Our target is a DUF6894 domain-containing protein from Bradyrhizobium. The site in question spans helix, strand and loop, and mixes charged side chains with hydrophobic ones.

The target sequence, possibly one domain of the protein, was: MGRYFFDVIADGELTTDEEGMILPDMASVRREVSLSLADLARDTVRREGCPRLAISVRNEDGPICEAVFQWGLETKH

The binder, a nanobody, started as: QVQLVESGGGLVQVGGSLRLSCVVSGSVSLIKNMGWYRQAPGKRREMVADITRSGITNYAGSVKGRFTISRDNAKKTSYLQMNNVKPEDTGVYYCRLYGFSSYWGQGTQVTVSS

Folding the sequences together gives this model.
């Protein structure tokens, strides 16, 4: 069990997670960050928003991992 | 606009059961946890239960084994099943949605009578 904070970085802008989530293990952390990034990416793509999204996970001791989504649409001749 | 609407509160006898519901309306781009908090008169608001998007639950020790939280992600709804209620469960119960920001409902009163 631990408290994990999921900070969002969208096009260079940081939104800090001040509350965090209580999760039992790292498998759960990886699952939650992946689901959160997928949801956020789906919304961002629909709005033609930021091409790069990241969720940086930390605990009280510091950074743990970061999940990144980057997409692009390129027109060809 | 995001709006949280609680329902199901009321008067319940000691040992009885009550089911609270919270429906989220409006556009919310990120929902991490949904949860329930409560506040008795003159006391701080306290966490009762919350549930992650993937279904991981956390409970306050005073309600574990008696209360069950669940959520329906398609309906953006959370439920709190309160069983074997005690006088100490009396208070205003607030629905909470945790995403980019915290969103709170207006609260629903639960009163446990002997």
């Amino acid at each position: 069990m631990g408290r994990y904070f999921f900070d969002v970085i969208a096009d260079g802008e940081l939104t800090t997670d001040e509350e965090g989530m209580i999760l039992p293990d790292m498998a759960s952390v990886r699952r939650e960050v992946s689901l959160s990034l997928a949801d956020l990416a789906r919304d961002t793509v629909r709005r033609e928003g930021c091409p790069r999204l990241a969720i940086s996970v930390r605990n009280e001791d510091g950074p743990i991992c970061e999940a990144v989504f980057q997409w692009g649409l390129e027109t060809k001749h | 606009q995001v709006q949280l609407v609680e329902s199901g509160g009321g008067l319940v006898q000691v040992g009885g059961s009550l089911r609270l519901s919270c429906v989220v309306s409006g556009s919310v781009s990120l929902i991490k946890n949904m949860g329930w908090y409560r506040q008795a008169p003159g006391k701080r608001r306290e966490m009762v239960a919350d549930i992650t998007r993937s279904g991981i639950t956390n409970y306050a020790g005073s309600v574990k084994g008696r209360f069950t939280i669940s959520r329906d992600n398609a309906k953006k709804t959370s439920y709190l099943q309160m069983n074997n209620v005690k006088p100490e469960d009396t208070g205003v119960y607030y629905c909470r949605l945790y995403g980019f920001s915290s969103y709170w409902g207006q609260g629903t009163q639960v009163t446990v009578s002997s």

All structures and outcomes here came from a structural model, so they are plausible predictions that remain unmeasured. Residues are numbered sequentially along each chain, rather than by an antibody scheme.

The first variant, T52I + I56V + S102A, was a poorer predicted binder than the start. These mutations lay in the binding loops CDR2 and CDR3, but neither nanobody could be placed reliably on the target, so no contacts explained the difference. The start remained the working design.

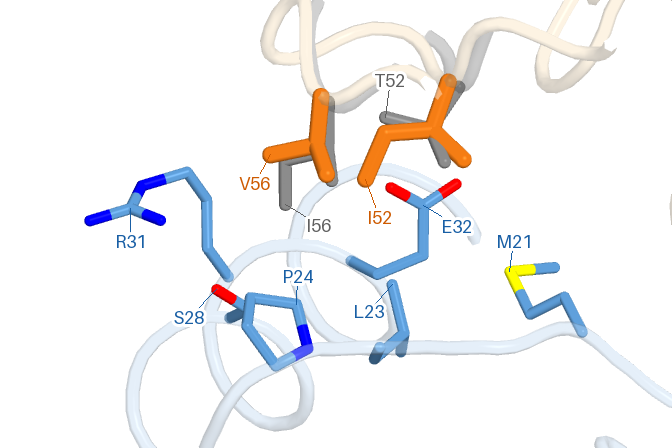
T52I + I56V, with old side chains gray, new ones orange, and target residues including Met21, Pro24 and Glu32 blue. Throughout, dashed lines are the polar contacts of just the one model drawn; some don't hold up in repeat predictions, and the text doesn't count them.

Next came Y98K in CDR3, and computed binding went up sharply. A well-defined complex appeared, in which the lysine formed a salt bridge with target Asp17, lay against Glu19 and hydrogen-bonded to the Gly20 backbone. A flexible, positive side chain probably suited this acidic loop better than tyrosine's ring. Y98K was carried forward.

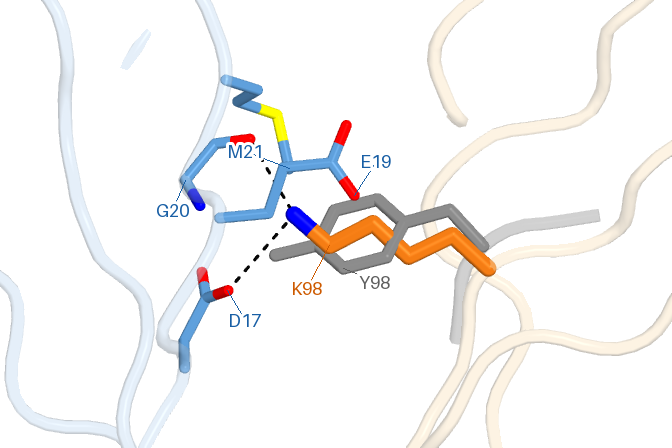
Y98K beside target Asp17, Glu19, Gly20 and Met21.

S54A + I56V + K98L was predicted to impair binding severely, and left no dependable pose. Leucine could not keep the lysine's salt bridge, and alanine lacked the hydroxyl that binder Ser54 had offered target Glu32. Either loss might have mattered, but the mutations were not separated.

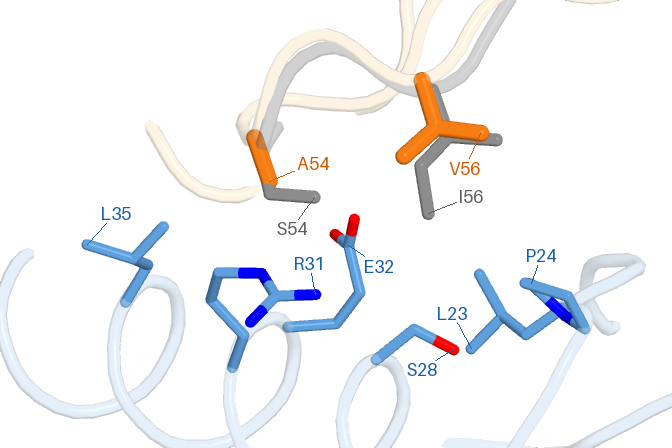
S54A + I56V overlaid on the earlier design's pose, near target Pro24, Arg31 and Glu32.

K98E, on its own, brought a large predicted loss. The nanobody no longer settled into a clear position, plausibly because a negative charge now faced target Asp17 and Glu19, where the lysine had been attracted.

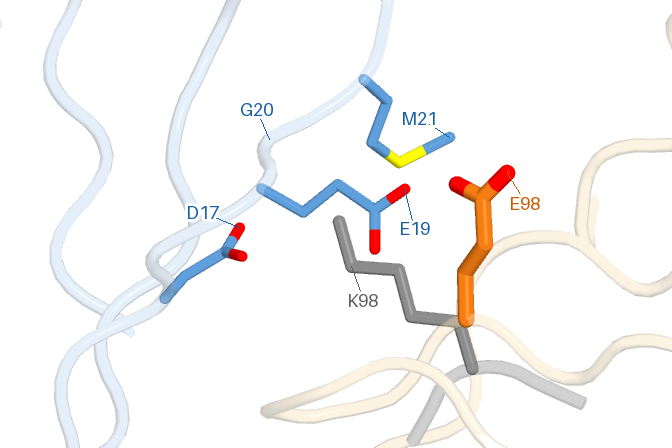
K98E with target Asp17, Glu19 and Gly20.

With T52R in CDR2, computed binding went far down. Binder Thr52 had hydrogen-bonded to target Glu32, whereas the arginine variant had no reliable placement. Opposite charge was evidently not enough; perhaps the long side chain did not fit.

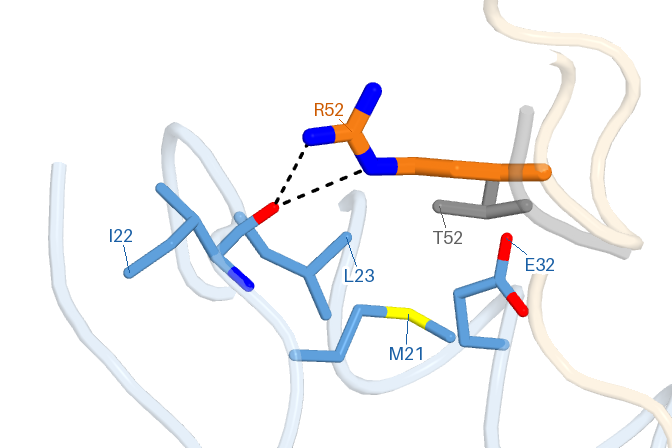
T52R with target Met21, Leu23 and Glu32.

N33V in CDR1 was predicted to improve binding. The asparagine had only grazed target Met21, while valine nestled against it, a natural pairing of hydrophobic side chains. Binder Ile56 also came to rest on target Pro24. N33V joined Y98K in the working design.

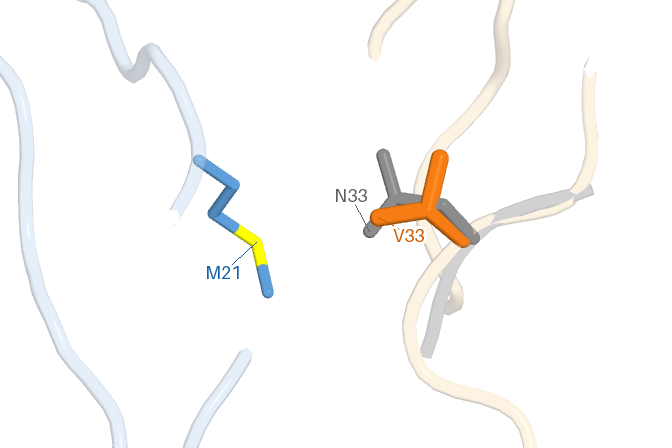
N33V beside target Met21.

T52I + G55D + S102A made a poorer predicted binder. Binder Ile52 still touched target Met21 but gave up the hydrogen bond to Glu32. The new aspartate formed a salt bridge with target Arg31, and the alanine lost serine's faint contact with target Glu19. Contacts elsewhere shifted too, with binder Lys32 losing its hydrogen bond to the target's Phe6 backbone. An added salt bridge thus did not guarantee a better interface.

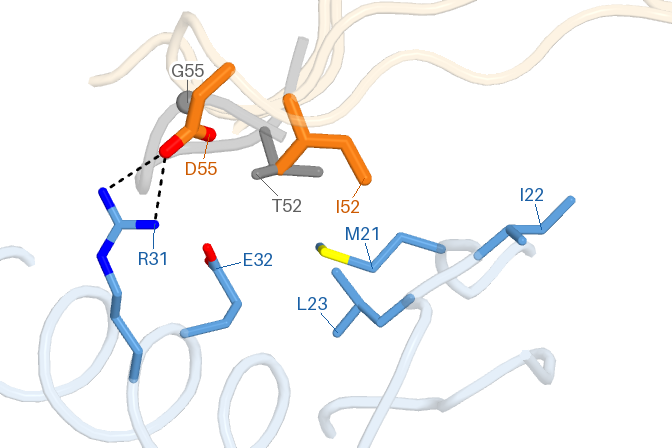
T52I + G55D near target Met21, Arg31 and Glu32.

For V33F + N58M + K98Y, the predicted loss was large, and the pose became uncertain. Restoring tyrosine removed the lysine's hold on the acidic loop, a likely cause. Phenylalanine might also have crowded target Met21, while binder Asn58 had had no consistent contact to lose.

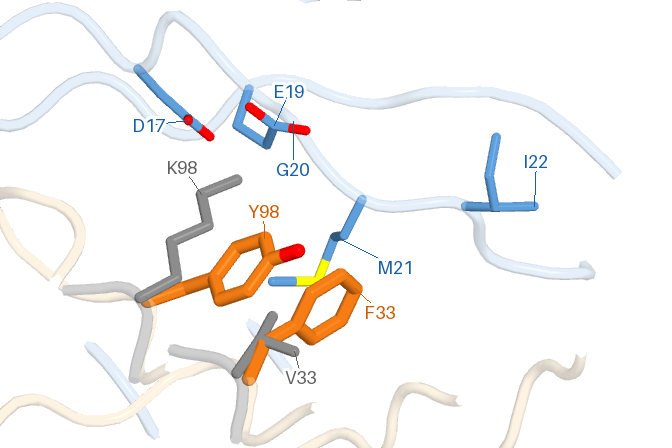
K98Y + V33F near target Asp17, Glu19 and Met21.

I56V alone left computed binding essentially unchanged. Valine kept the isoleucine's contact with target Pro24 and added Leu23, while binder Ser54 settled against target Glu32. These extra contacts brought no clear benefit, and the working design kept Ile56.

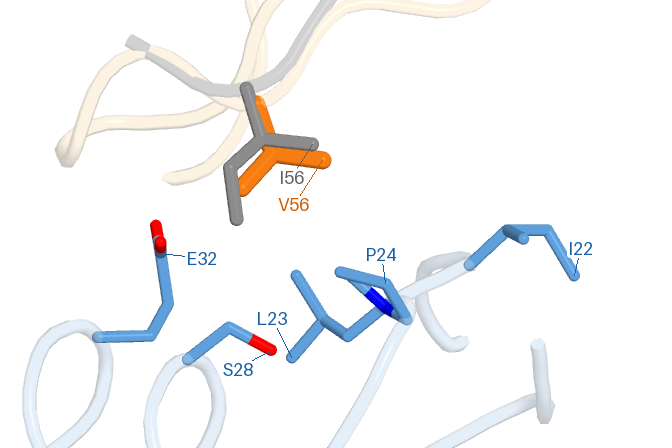
I56V beside target Leu23, Pro24 and Glu32.

At the same position, I56Q was predicted to impair binding greatly. Glutamine touched target Leu23 and Pro24 just as valine had, so the contacts did not explain the result. One possibility was the cost of burying a polar amide against hydrophobic neighbours.

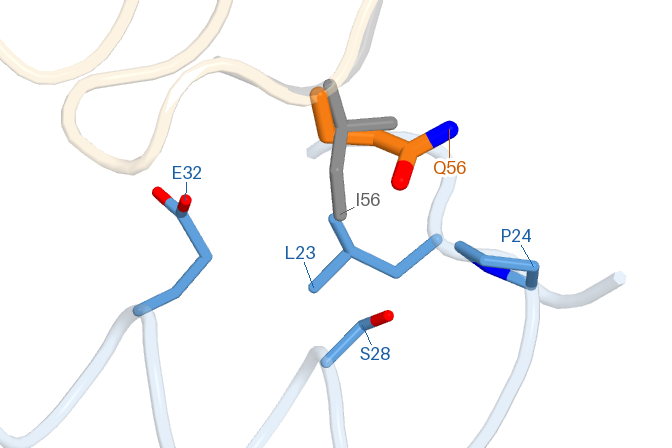
I56Q beside target Leu23, Pro24 and Ser28.

K32R + R53F + I56V gave a better predicted binder. In CDR1, Arg32 preserved the lysine's bonds to target Asp17 and the Phe6 backbone, but leaned on Asp17 instead of Met21. In CDR2, Phe53 gave up a salt bridge to target Asp39 while still lying against Leu35 and Asp39 and keeping its backbone hydrogen bond to Glu32. Binder Val56 again met target Leu23 and Pro24.

Since I56V alone had been neutral, the gain probably involved arginine's broad charged group, phenylalanine's hydrophobic ring, or both. All three mutations entered the working design.

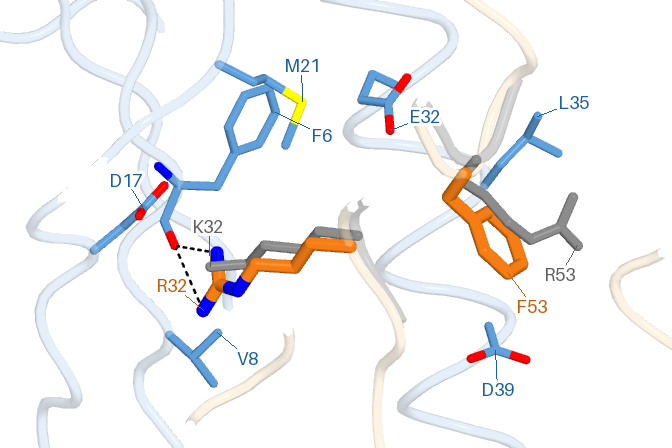
K32R + R53F among target Phe6, Asp17, Leu35 and Asp39.

T52H sent computed binding steeply down. Threonine had both touched target Met21 and hydrogen-bonded to Glu32; with histidine, no convincing complex formed. Together with the arginine and isoleucine variants, this suggested a tight space suited to a small hydroxyl-bearing residue.

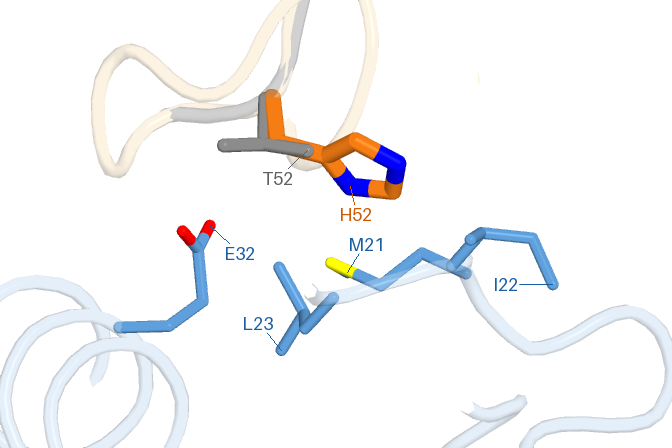
T52H overlaid on the earlier design's pose, near target Met21 and Glu32.

S54K, also in CDR2, produced a much poorer predicted binder. Serine had fitted against target Arg31 and Glu32, bonding to the latter through both backbone and side chain. Lysine left the pose unresolved, perhaps through its bulk or repulsion from target Arg31.

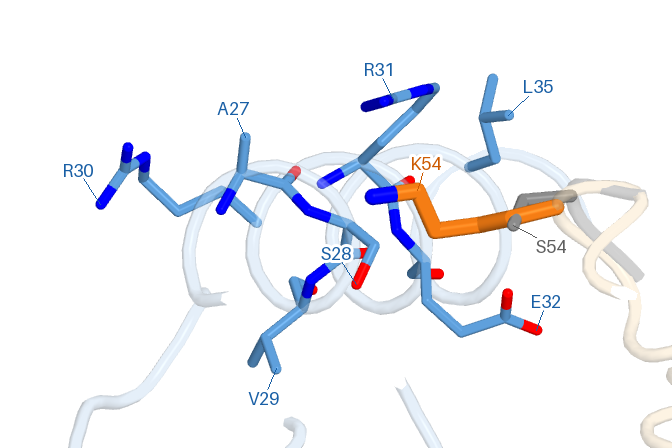
S54K overlaid on the earlier design's pose, near target Arg31, Glu32 and Leu35.

Then came S54N, with a large predicted loss. Asparagine kept the backbone hydrogen bond to target Glu32 and reached Leu35, but lost the side-chain bond and the contact with Arg31. Polarity alone apparently could not replace serine's geometry.

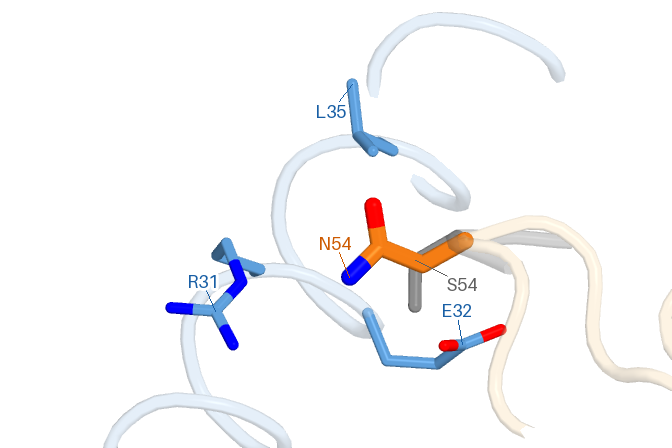
S54N with target Arg31, Glu32 and Leu35.

R32L was predicted to impair binding. Leucine rested on target Met21 but forfeited the salt bridge to Asp17 and the hydrogen bond to Phe6, while binder Leu30 shifted from target Ser36 to Leu40. Hydrophobic contact seemingly did not repay the lost polar bonds.

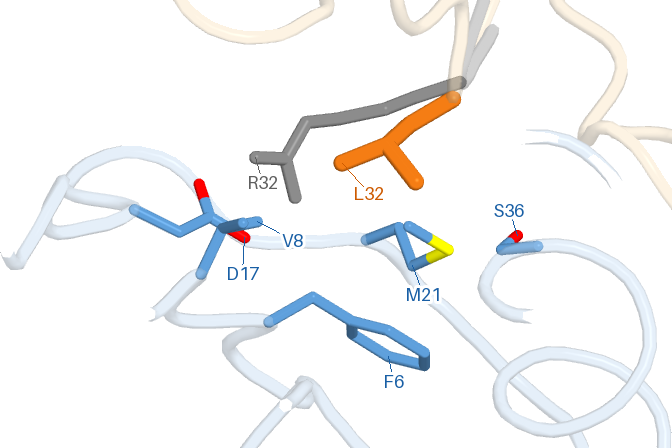
R32L among target Phe6, Asp17 and Met21.

With S29A + S54A + R96E, computed binding went down. Binder Ala29 lost serine's hydrogen bonds to target Asp43 and Arg47, and binder Ala54 lost the side-chain bond to target Glu32. In CDR3, Glu96 put a negative charge beside target Glu19, where arginine had made a salt bridge. Binder Lys98 also switched its salt bridge from target Asp17 to Glu19 and released Gly20. No single mutation could be blamed.

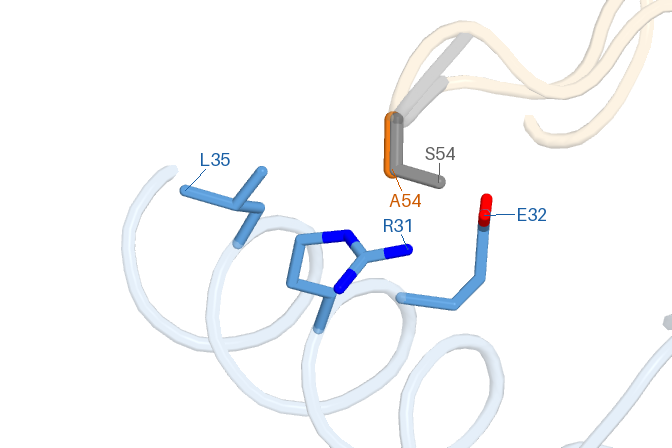
S54A with target Arg31, Glu32 and Leu35.

The best design overall therefore carried K32R + N33V + R53F + I56V + Y98K. It was a far better predicted binder than the start, with a confidently modelled interface.

Its sequence was: QVQLVESGGGLVQVGGSLRLSCVVSGSVSLIRVMGWYRQAPGKRREMVADITFSGVTNYAGSVKGRFTISRDNAKKTSYLQMNNVKPEDTGVYYCRLKGFSSYWGQGTQVTVSS

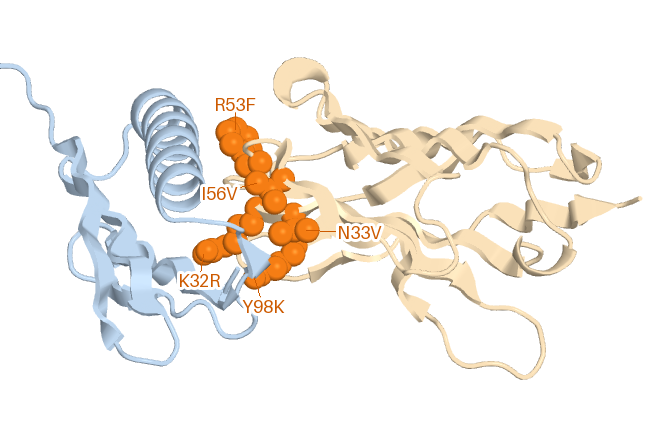
The whole final complex, with the target pale blue, the binder pale orange, and side chains that differ from the start as orange spheres.

So what did this target want? The predictions favored positive binder side chains around its acidic Asp17 and Glu19: most clearly Lys98, accompanied by Arg96 and arginine or lysine at 32. They favored small hydroxyl-bearing residues, binder Thr52 and Ser54, at target Glu32. Modest hydrophobic residues suited the surface nearby, with binder Val33 on target Met21 and valine or isoleucine at binder position 56 on target Pro24.

The remaining contacts were not tested individually: binder Phe53 on target Leu35 and Asp39, binder Ser29 and Leu30 along the target helix, and binder Phe100 against target Val8, Thr15 and Leu40.

The predictions argued against acidic or uncharged replacements facing the acidic loop, larger side chains at binder positions 52 and 54, and glutamine at binder position 56.